# Designing a minibinder for a Sphingobacterium response regulatory domain

The binder covers a surface formed by one helix of the target, the start of another and the adjoining loops, with hydrophobic side chains in the middle and polar, often acidic, ones around the rim. The target is a response regulatory domain-containing protein from Sphingobacterium, or possibly one domain of it.

Target sequence: MKKTIVVCDDDKEILNAFSLVLENHYTIVISVANSLVLTEVLDTMNADILFLDIHMHARNGDMILRDLKSSAKYDKLPVIMMSGHIDGRRISLECGAEGFLAKPFELTDLENYIRRFVYESES

The 67-residue minibinder meets this surface with helix 2, helix 3 and the loop between them.

Starting binder sequence: MRHLAEIEELLEEIGKYSPEAKRRFEEKVRQFKEMRENGGREELLEMVEEALFAELEAELIAVEEAD

Predicted structure:
């Protein structure tokens, strides 16, 4: 019963770190560097959680999240927003994100969101 | 990074019990080494190092208990 984690961030070092940290026997990590194709990626798989950067060159994460939350297909998908900017937490709350990761973040924060939304949500 | 040597030692110890288990982690260790060599950001290197170390410690315990 593998779980699918999607991470969308145009920072390739972030994508690489997520893959190295999270991919294992029980999880698949799908990295999306180009936010313009995120919805197409989500349409082709059953994501269990999305980590979504706010400030990206192509399309910003806050706009993407508003679209996902207005969609019957994706309004139940847990989304954790990520940002290094001072107003990132406020933006995440306004968009209806399930959580927020301030950059730089700790391994334990990442693991806590996965446990809470991927594994404990089944109960 | 002071933990690279410890990571490499854990990988070699795992291999003494299970060469197959060692092979499963070799790609991750190689990618971590590459990340360090390319000057990756310190906070990301620390996060990856911590996760990899914890995974290898858990695997060593598992292969030791199976032996």
């Amino acid at each position: 019963m593998k779980k699918t984690i999607v991470v969308c961030d145009d920072d390739k070092e972030i994508l690489n770190a997520f893959s190295l940290v999270l991919e294992n026997h029980y999880t698949i990590v799908i990295s999306v560097a180009n936010s313009l194709v995120l919805t197409e990626v989500l349409d082709t798989m059953n994501a269990d959680i999305l980590f979504l950067d706010i400030h990206m060159h192509a399309r910003n994460g806050d706009m993407i999240l508003r679209d996902l939350k207005s969609s019957a297909k994706y309004d139940k998908l847990p989304v954790i927003m990520m940002s290094g900017h001072i107003d990132g937490r406020r933006i995440s709350l306004e968009c209806g994100a399930e959580g927020f990761l301030a950059k730089p973040f700790e391994l334990t924060d990442l693991e806590n969101y996965i446990r809470r939304f991927v594994y404990e949500s089944e109960s | 990074m002071r933990h690279l040597a410890e990571i490499e030692e854990l990988l070699e110890e795992i291999g003494k019990y299970s060469p197959e288990a060692k092979r499963r982690f070799e790609e991750k260790v190689r990618q971590f080494k590459e990340m360090r060599e390319n000057g990756g950001r310190e906070e990301l290197l620390e996060m990856v190092e911590e996760a990899l170390f914890a995974e290898l410690e858990a695997e060593l315990i598992a292969v030791e208990e199976a032996d």

All structures and binding outcomes here are computer predictions, and none has been measured. Each candidate is made from, and compared with, the template, meaning the best design so far. Residues belong to the binder unless identified as the target's.

## The connecting loop and helix 3

Which is predicted to bind more strongly, R24→A + R41→K + A51→L or the template?

The template, by a wide margin. The candidate has no reliable bound structure, so its contacts cannot explain the result. In the template, R24 grazes target H25, R41 forms salt bridges with target D11 and E13, and A51 sits against target V21 and L107. Leucine might crowd that spot, or lysine might bridge the acids less well.

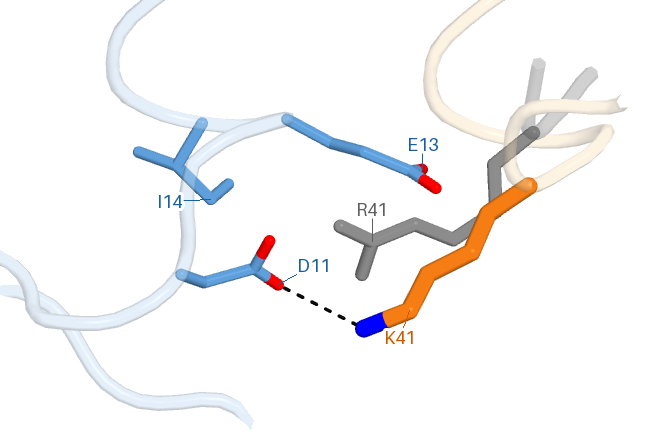
R41→K beside target D11, E13 and I14, with the old side chain gray, the new one orange and the target's residues blue. In every panel, a dashed line is a polar contact in that particular model; the text goes by what most predictions agree on, which may be fewer bonds.

Does L44→G + A51→F improve or worsen predicted binding?

It worsens it greatly, and the candidate cannot be placed on the target with confidence. The template's L44 lies against target E13, I14 and A17. Glycine removes that side chain and tends to destabilize helices, while phenylalanine puts a rigid ring where A51 meets target V21 and L107. Either could be responsible.

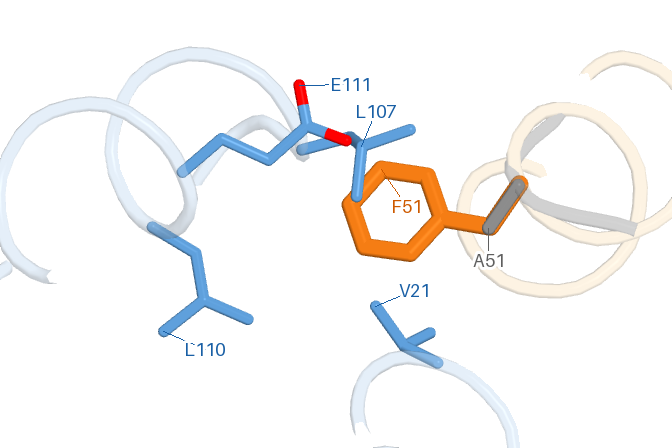
A51→F laid onto the template's pose, near target V21, L107, L110 and E111.

Is R41→T + E50→I expected to bind less or more avidly than the template?

Far less avidly. T41 keeps the backbone hydrogen bond to target E13 but loses arginine's packing there and its salt bridges with target D11 and E13. I50 rests on target L107 as E50 does, and R24 settles against target H25. A plausible cause is that the acidic patch loses its positive partner with nothing to replace it, though the mutation at position 50 may contribute.

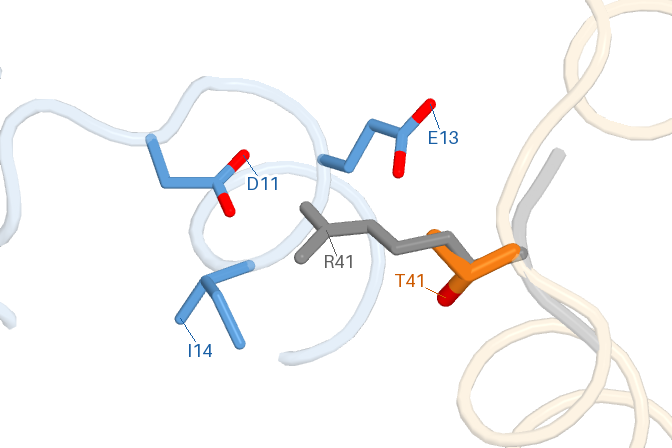
R41→T beside target D11, E13 and I14.

## Helices 2 and 3 around target L20 and L107

Should R24→K + Q31→I + E50→N go forward into affinity maturation?

No; it is predicted to undermine binding severely. K24 gives up a faint contact with target H25, and I31 lies on target L20 much as glutamine does. N50 no longer holds target L107, and neighboring A51 loses that contact too. Uncovering this leucine may account for the drop, since asparagine offers a shorter carbon stretch for packing than glutamate.

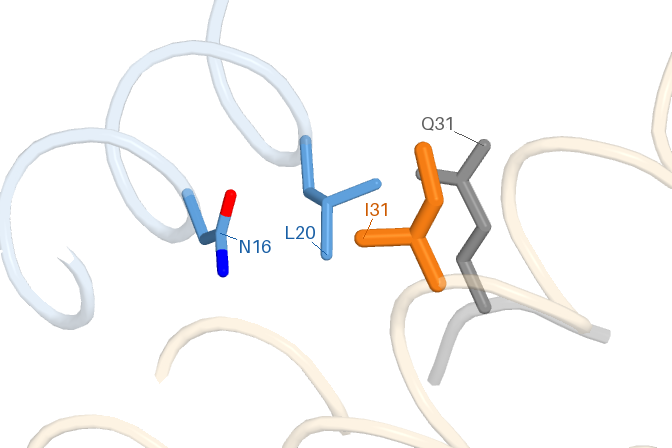
Q31→I beside target N16 and L20.

Does Q31→R + R41→D + E55→D hold onto the target as well as the template does?

No, it is modelled to hold on less well. R31 stays on target L20 and adds hydrogen bonds to target N16 and S19. However, D41 retains only the backbone hydrogen bond to target E13, replacing the salt bridges with a like charge. D55 loses glancing contacts with target L20, E23 and N24, and L44 leaves target A17. These losses apparently outweigh anything R31 offers.

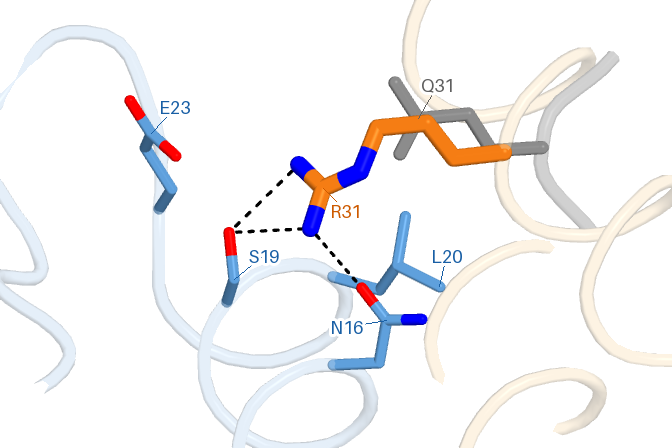
Q31→R among target N16, S19, L20 and E23.

Rank V48→I + E50→T + A51→R against the template: which binds more strongly?

Neither; they look equivalent in the prediction, so the template stays. I48 covers target A17, L20 and V21 just as valine does, and T50 remains on target L107. R51 preserves alanine's contacts with target V21 and L107 while adding a salt bridge to target E111. Position 51 can thus accommodate a long, flexible side chain, at least in this combination.

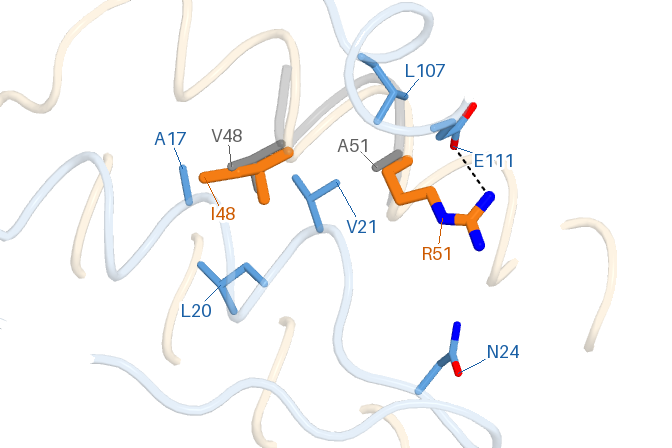
V48→I + A51→R with target A17, L20, V21, N24, L107 and E111.

Can you tell whether Q31→I + M47→S + E50→Y improves or worsens binding?

It worsens predicted binding sharply, leaving no trustworthy pose to inspect. In the template, Q31 meets target L20, E50 meets target L107, and M47 nestles among target V21, F105 and L107. Small, polar serine seems a poor fit for that hydrophobic site, but its effect cannot be separated from the others.

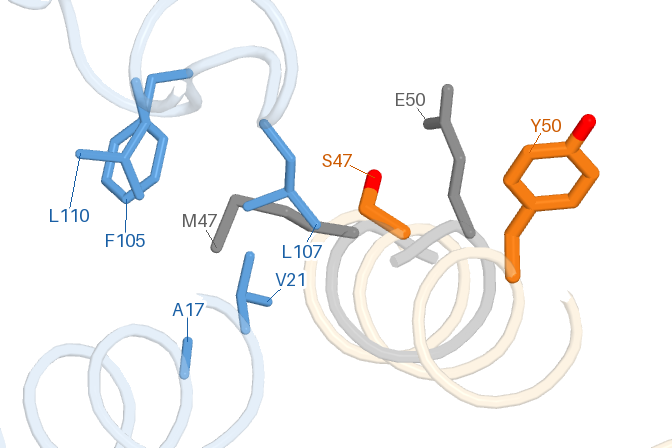
M47→S + E50→Y with target A17, V21, F105, L107 and L110.

Would Q31→R + N38→R + A54→R bind less or more avidly than the template?

More avidly, by prediction, and this candidate becomes the template. R31 keeps glutamine's packing on target L20, and its longer side chain donates hydrogen bonds to target N16 and S19. R54 forms a salt bridge with target E111, where alanine has no lasting contact. Position 38 makes no steady contact before or after. Arginines plausibly suit the polar, acidic rim, although none can be credited alone.

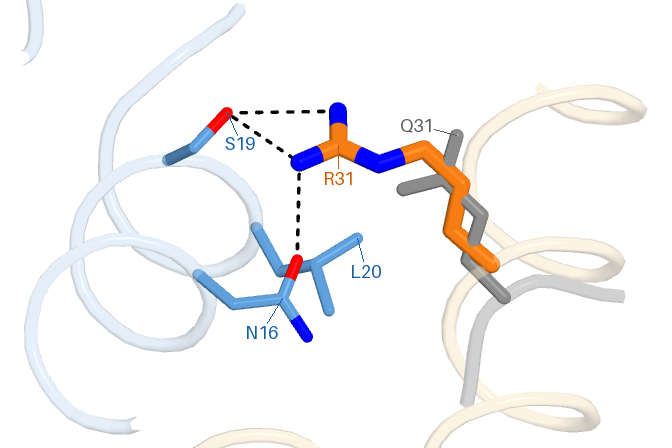
Q31→R beside target N16, S19 and L20.

## The loop region, facing target E13 and P104

Does G40→A + E43→W belong in the next round of affinity maturation?

Yes; it is predicted to boost binding, and both mutations join the template. A40 packs against target E13, which glycine only brushes. E43 hardly reaches target P104, whereas W43 spreads across target I14, K103, P104 and F105. The broad indole ring probably extends the hydrophobic interface, though alanine may share the credit.

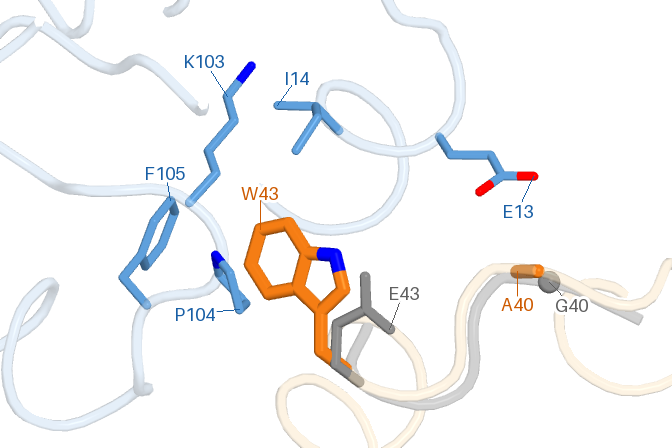
G40→A + E43→W with target E13, I14, K103, P104 and F105.

With L4→V + E34→R + R41→P, does the binder hold on as well as before?

Yes, just as well in the model, and the template is unchanged. Positions 4 and 34 have no steady target contact in either form. P41 packs against target E13 but lacks arginine's salt bridges and backbone hydrogen bond. R31 also loses target N16, and L44 loses target A17. Meanwhile R38 forms a salt bridge with target E13, which may explain why this template tolerates losing R41.

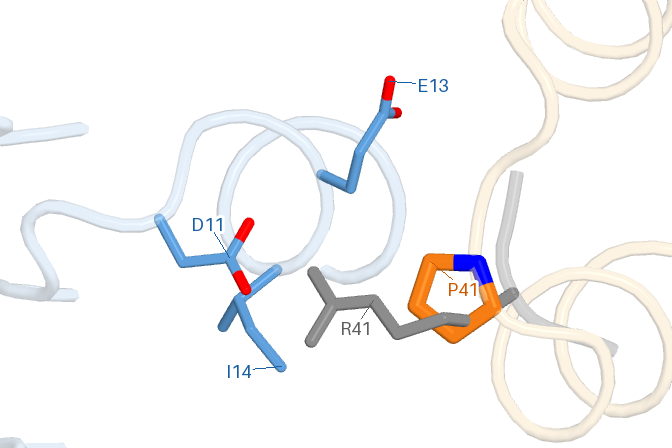
R41→P beside target D11, E13 and I14.

## The face of helix 2

Between R24→Y + F32→Y and the template, which has the stronger predicted binding?

Neither; they appear equivalent, and the mutations are not kept. Y24 gains packing against target H25, which R24 does not steadily touch in this template. Y32, like phenylalanine, only skims target L20. The added contact at the edge of the site seems to count for little.

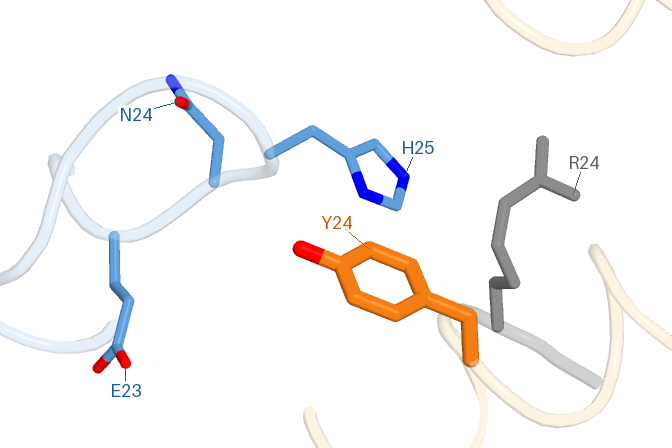
R24→Y beside target E23, N24 and H25.

Is binding improved or worsened by K28→H + R31→G + F32→K?

It is greatly worsened in the prediction. K28 lies on target L20 and hydrogen-bonds to the backbone of target L20 and E23; the shorter histidine does neither. G31 loses the hydrogen bonds to target N16 and S19 and scarcely reaches target L20, while position 32 remains marginal. The likely cause is that helix 2 loses its main attachments together.

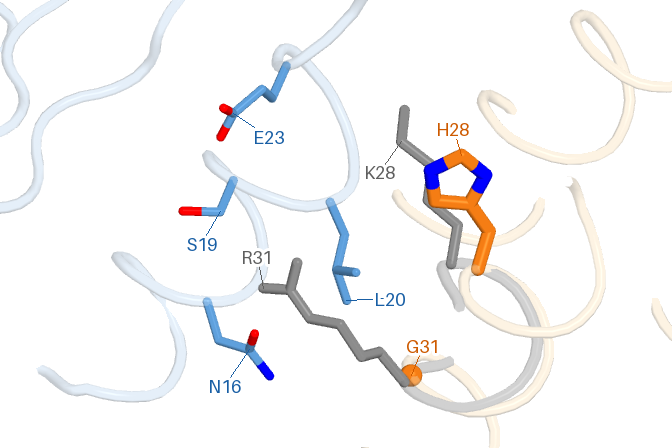
K28→H + R31→G with target N16, S19, L20 and E23.

Do you expect F32→Y + R36→V to bind less or more avidly than the template?

It is computed to bind about equally avidly, so the template stands. Either aromatic ring at position 32 merely grazes target L20, and neither R36 nor V36 engages the target. Both positions appear peripheral to the interface.

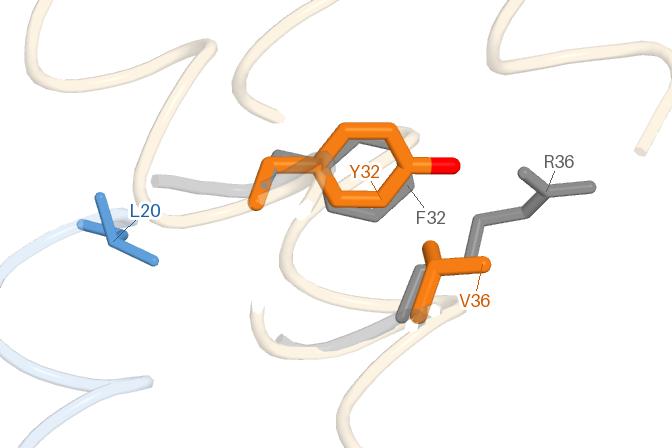
F32→Y + R36→V shown with target L20.

## Helix 3 and the acidic rim

Should R54→A + E64→K be included in affinity maturation?

It is optional; predicted binding seems unaffected, and the pair is not carried forward. A54 gives up the salt bridge to target E111, while position 64 has no stable contact either way. That bridge therefore looks dispensable here, perhaps because ion pairs at a rim compete with water.

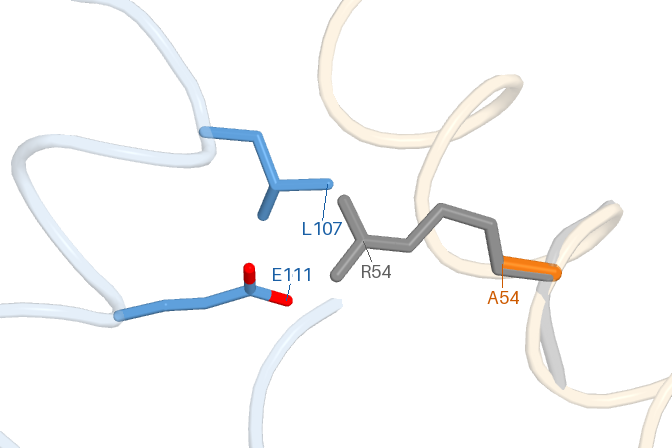
R54→A beside target L107 and E111.

Does W43→M + M47→N grip the target as well as the template does?

No, its predicted grip is weaker. M43 touches target P104 but loses tryptophan's contacts with target I14, K103 and F105. N47 exchanges packing on target V21, F105 and L107 for a hydrogen bond to the backbone of target F105. New contacts of M35 with target A17 and L44 with target F105 do not make up the difference, suggesting that this patch favors large hydrophobic side chains.

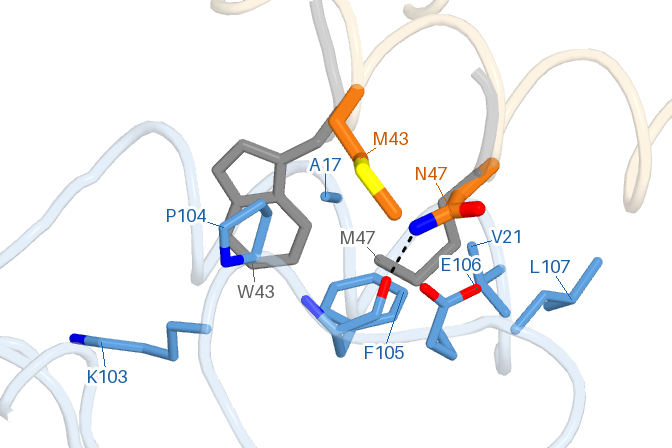
W43→M + M47→N with target A17, V21 and K103 through L107.

How does R41→E + R54→L rank against the template for binding strength?

The two are predicted to be about equal, and the template is retained. E41 loses all of arginine's steady contacts with target D11 and E13, and L54 trades the salt bridge with target E111 for a light touch on target L107. R31 loses target N16, and M35 replaces L44 against target A17. R38 again pairs with target E13, supporting the idea that it can stand in for R41.

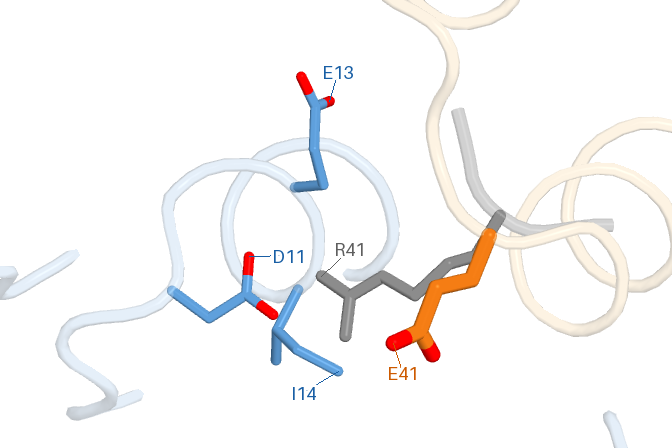
R41→E beside target D11, E13 and I14.

## The whole interface

The best design overall carries Q31→R + N38→R + G40→A + E43→W + A54→R. It is predicted to bind better than the starting design, with a confidently modelled interface.

Final binder sequence: MRHLAEIEELLEEIGKYSPEAKRRFEEKVRRFKEMRERGAREWLLEMVEEALFRELEAELIAVEEAD

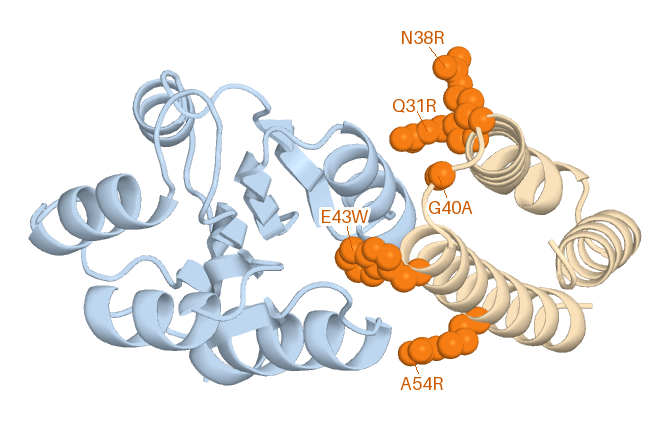
The final complex, with the target pale blue, the binder pale orange and the side chains that differ from the start as orange spheres.

The predictions favor a hydrophobic face on helix 3: a broad aromatic at position 43 over target I14 and K103 through F105, leucine at 44, methionine at 47, and valine or isoleucine at 48. They also favor keeping positions 50 and 51 against target L107, as glutamate with alanine or threonine with arginine does. On helix 2, long hydrogen-bond donors such as K28 and R31 cover target L20 and reach the polar groups around it.

Near target D11 and E13, the favored arrangement is alanine at 40 with an arginine close by, either R41 or, apparently, R38 in its place. The salt bridge from R54 looks optional, and positions 4, 34, 36 and 64 tolerate the mutations tried.

Because the mutations come in groups, what to avoid is an inference. The predictions disfavor small or polar residues at 44 and 47, leucine or phenylalanine at 51, shortening 28 and 31 together, and leaving target E13 without a positive partner.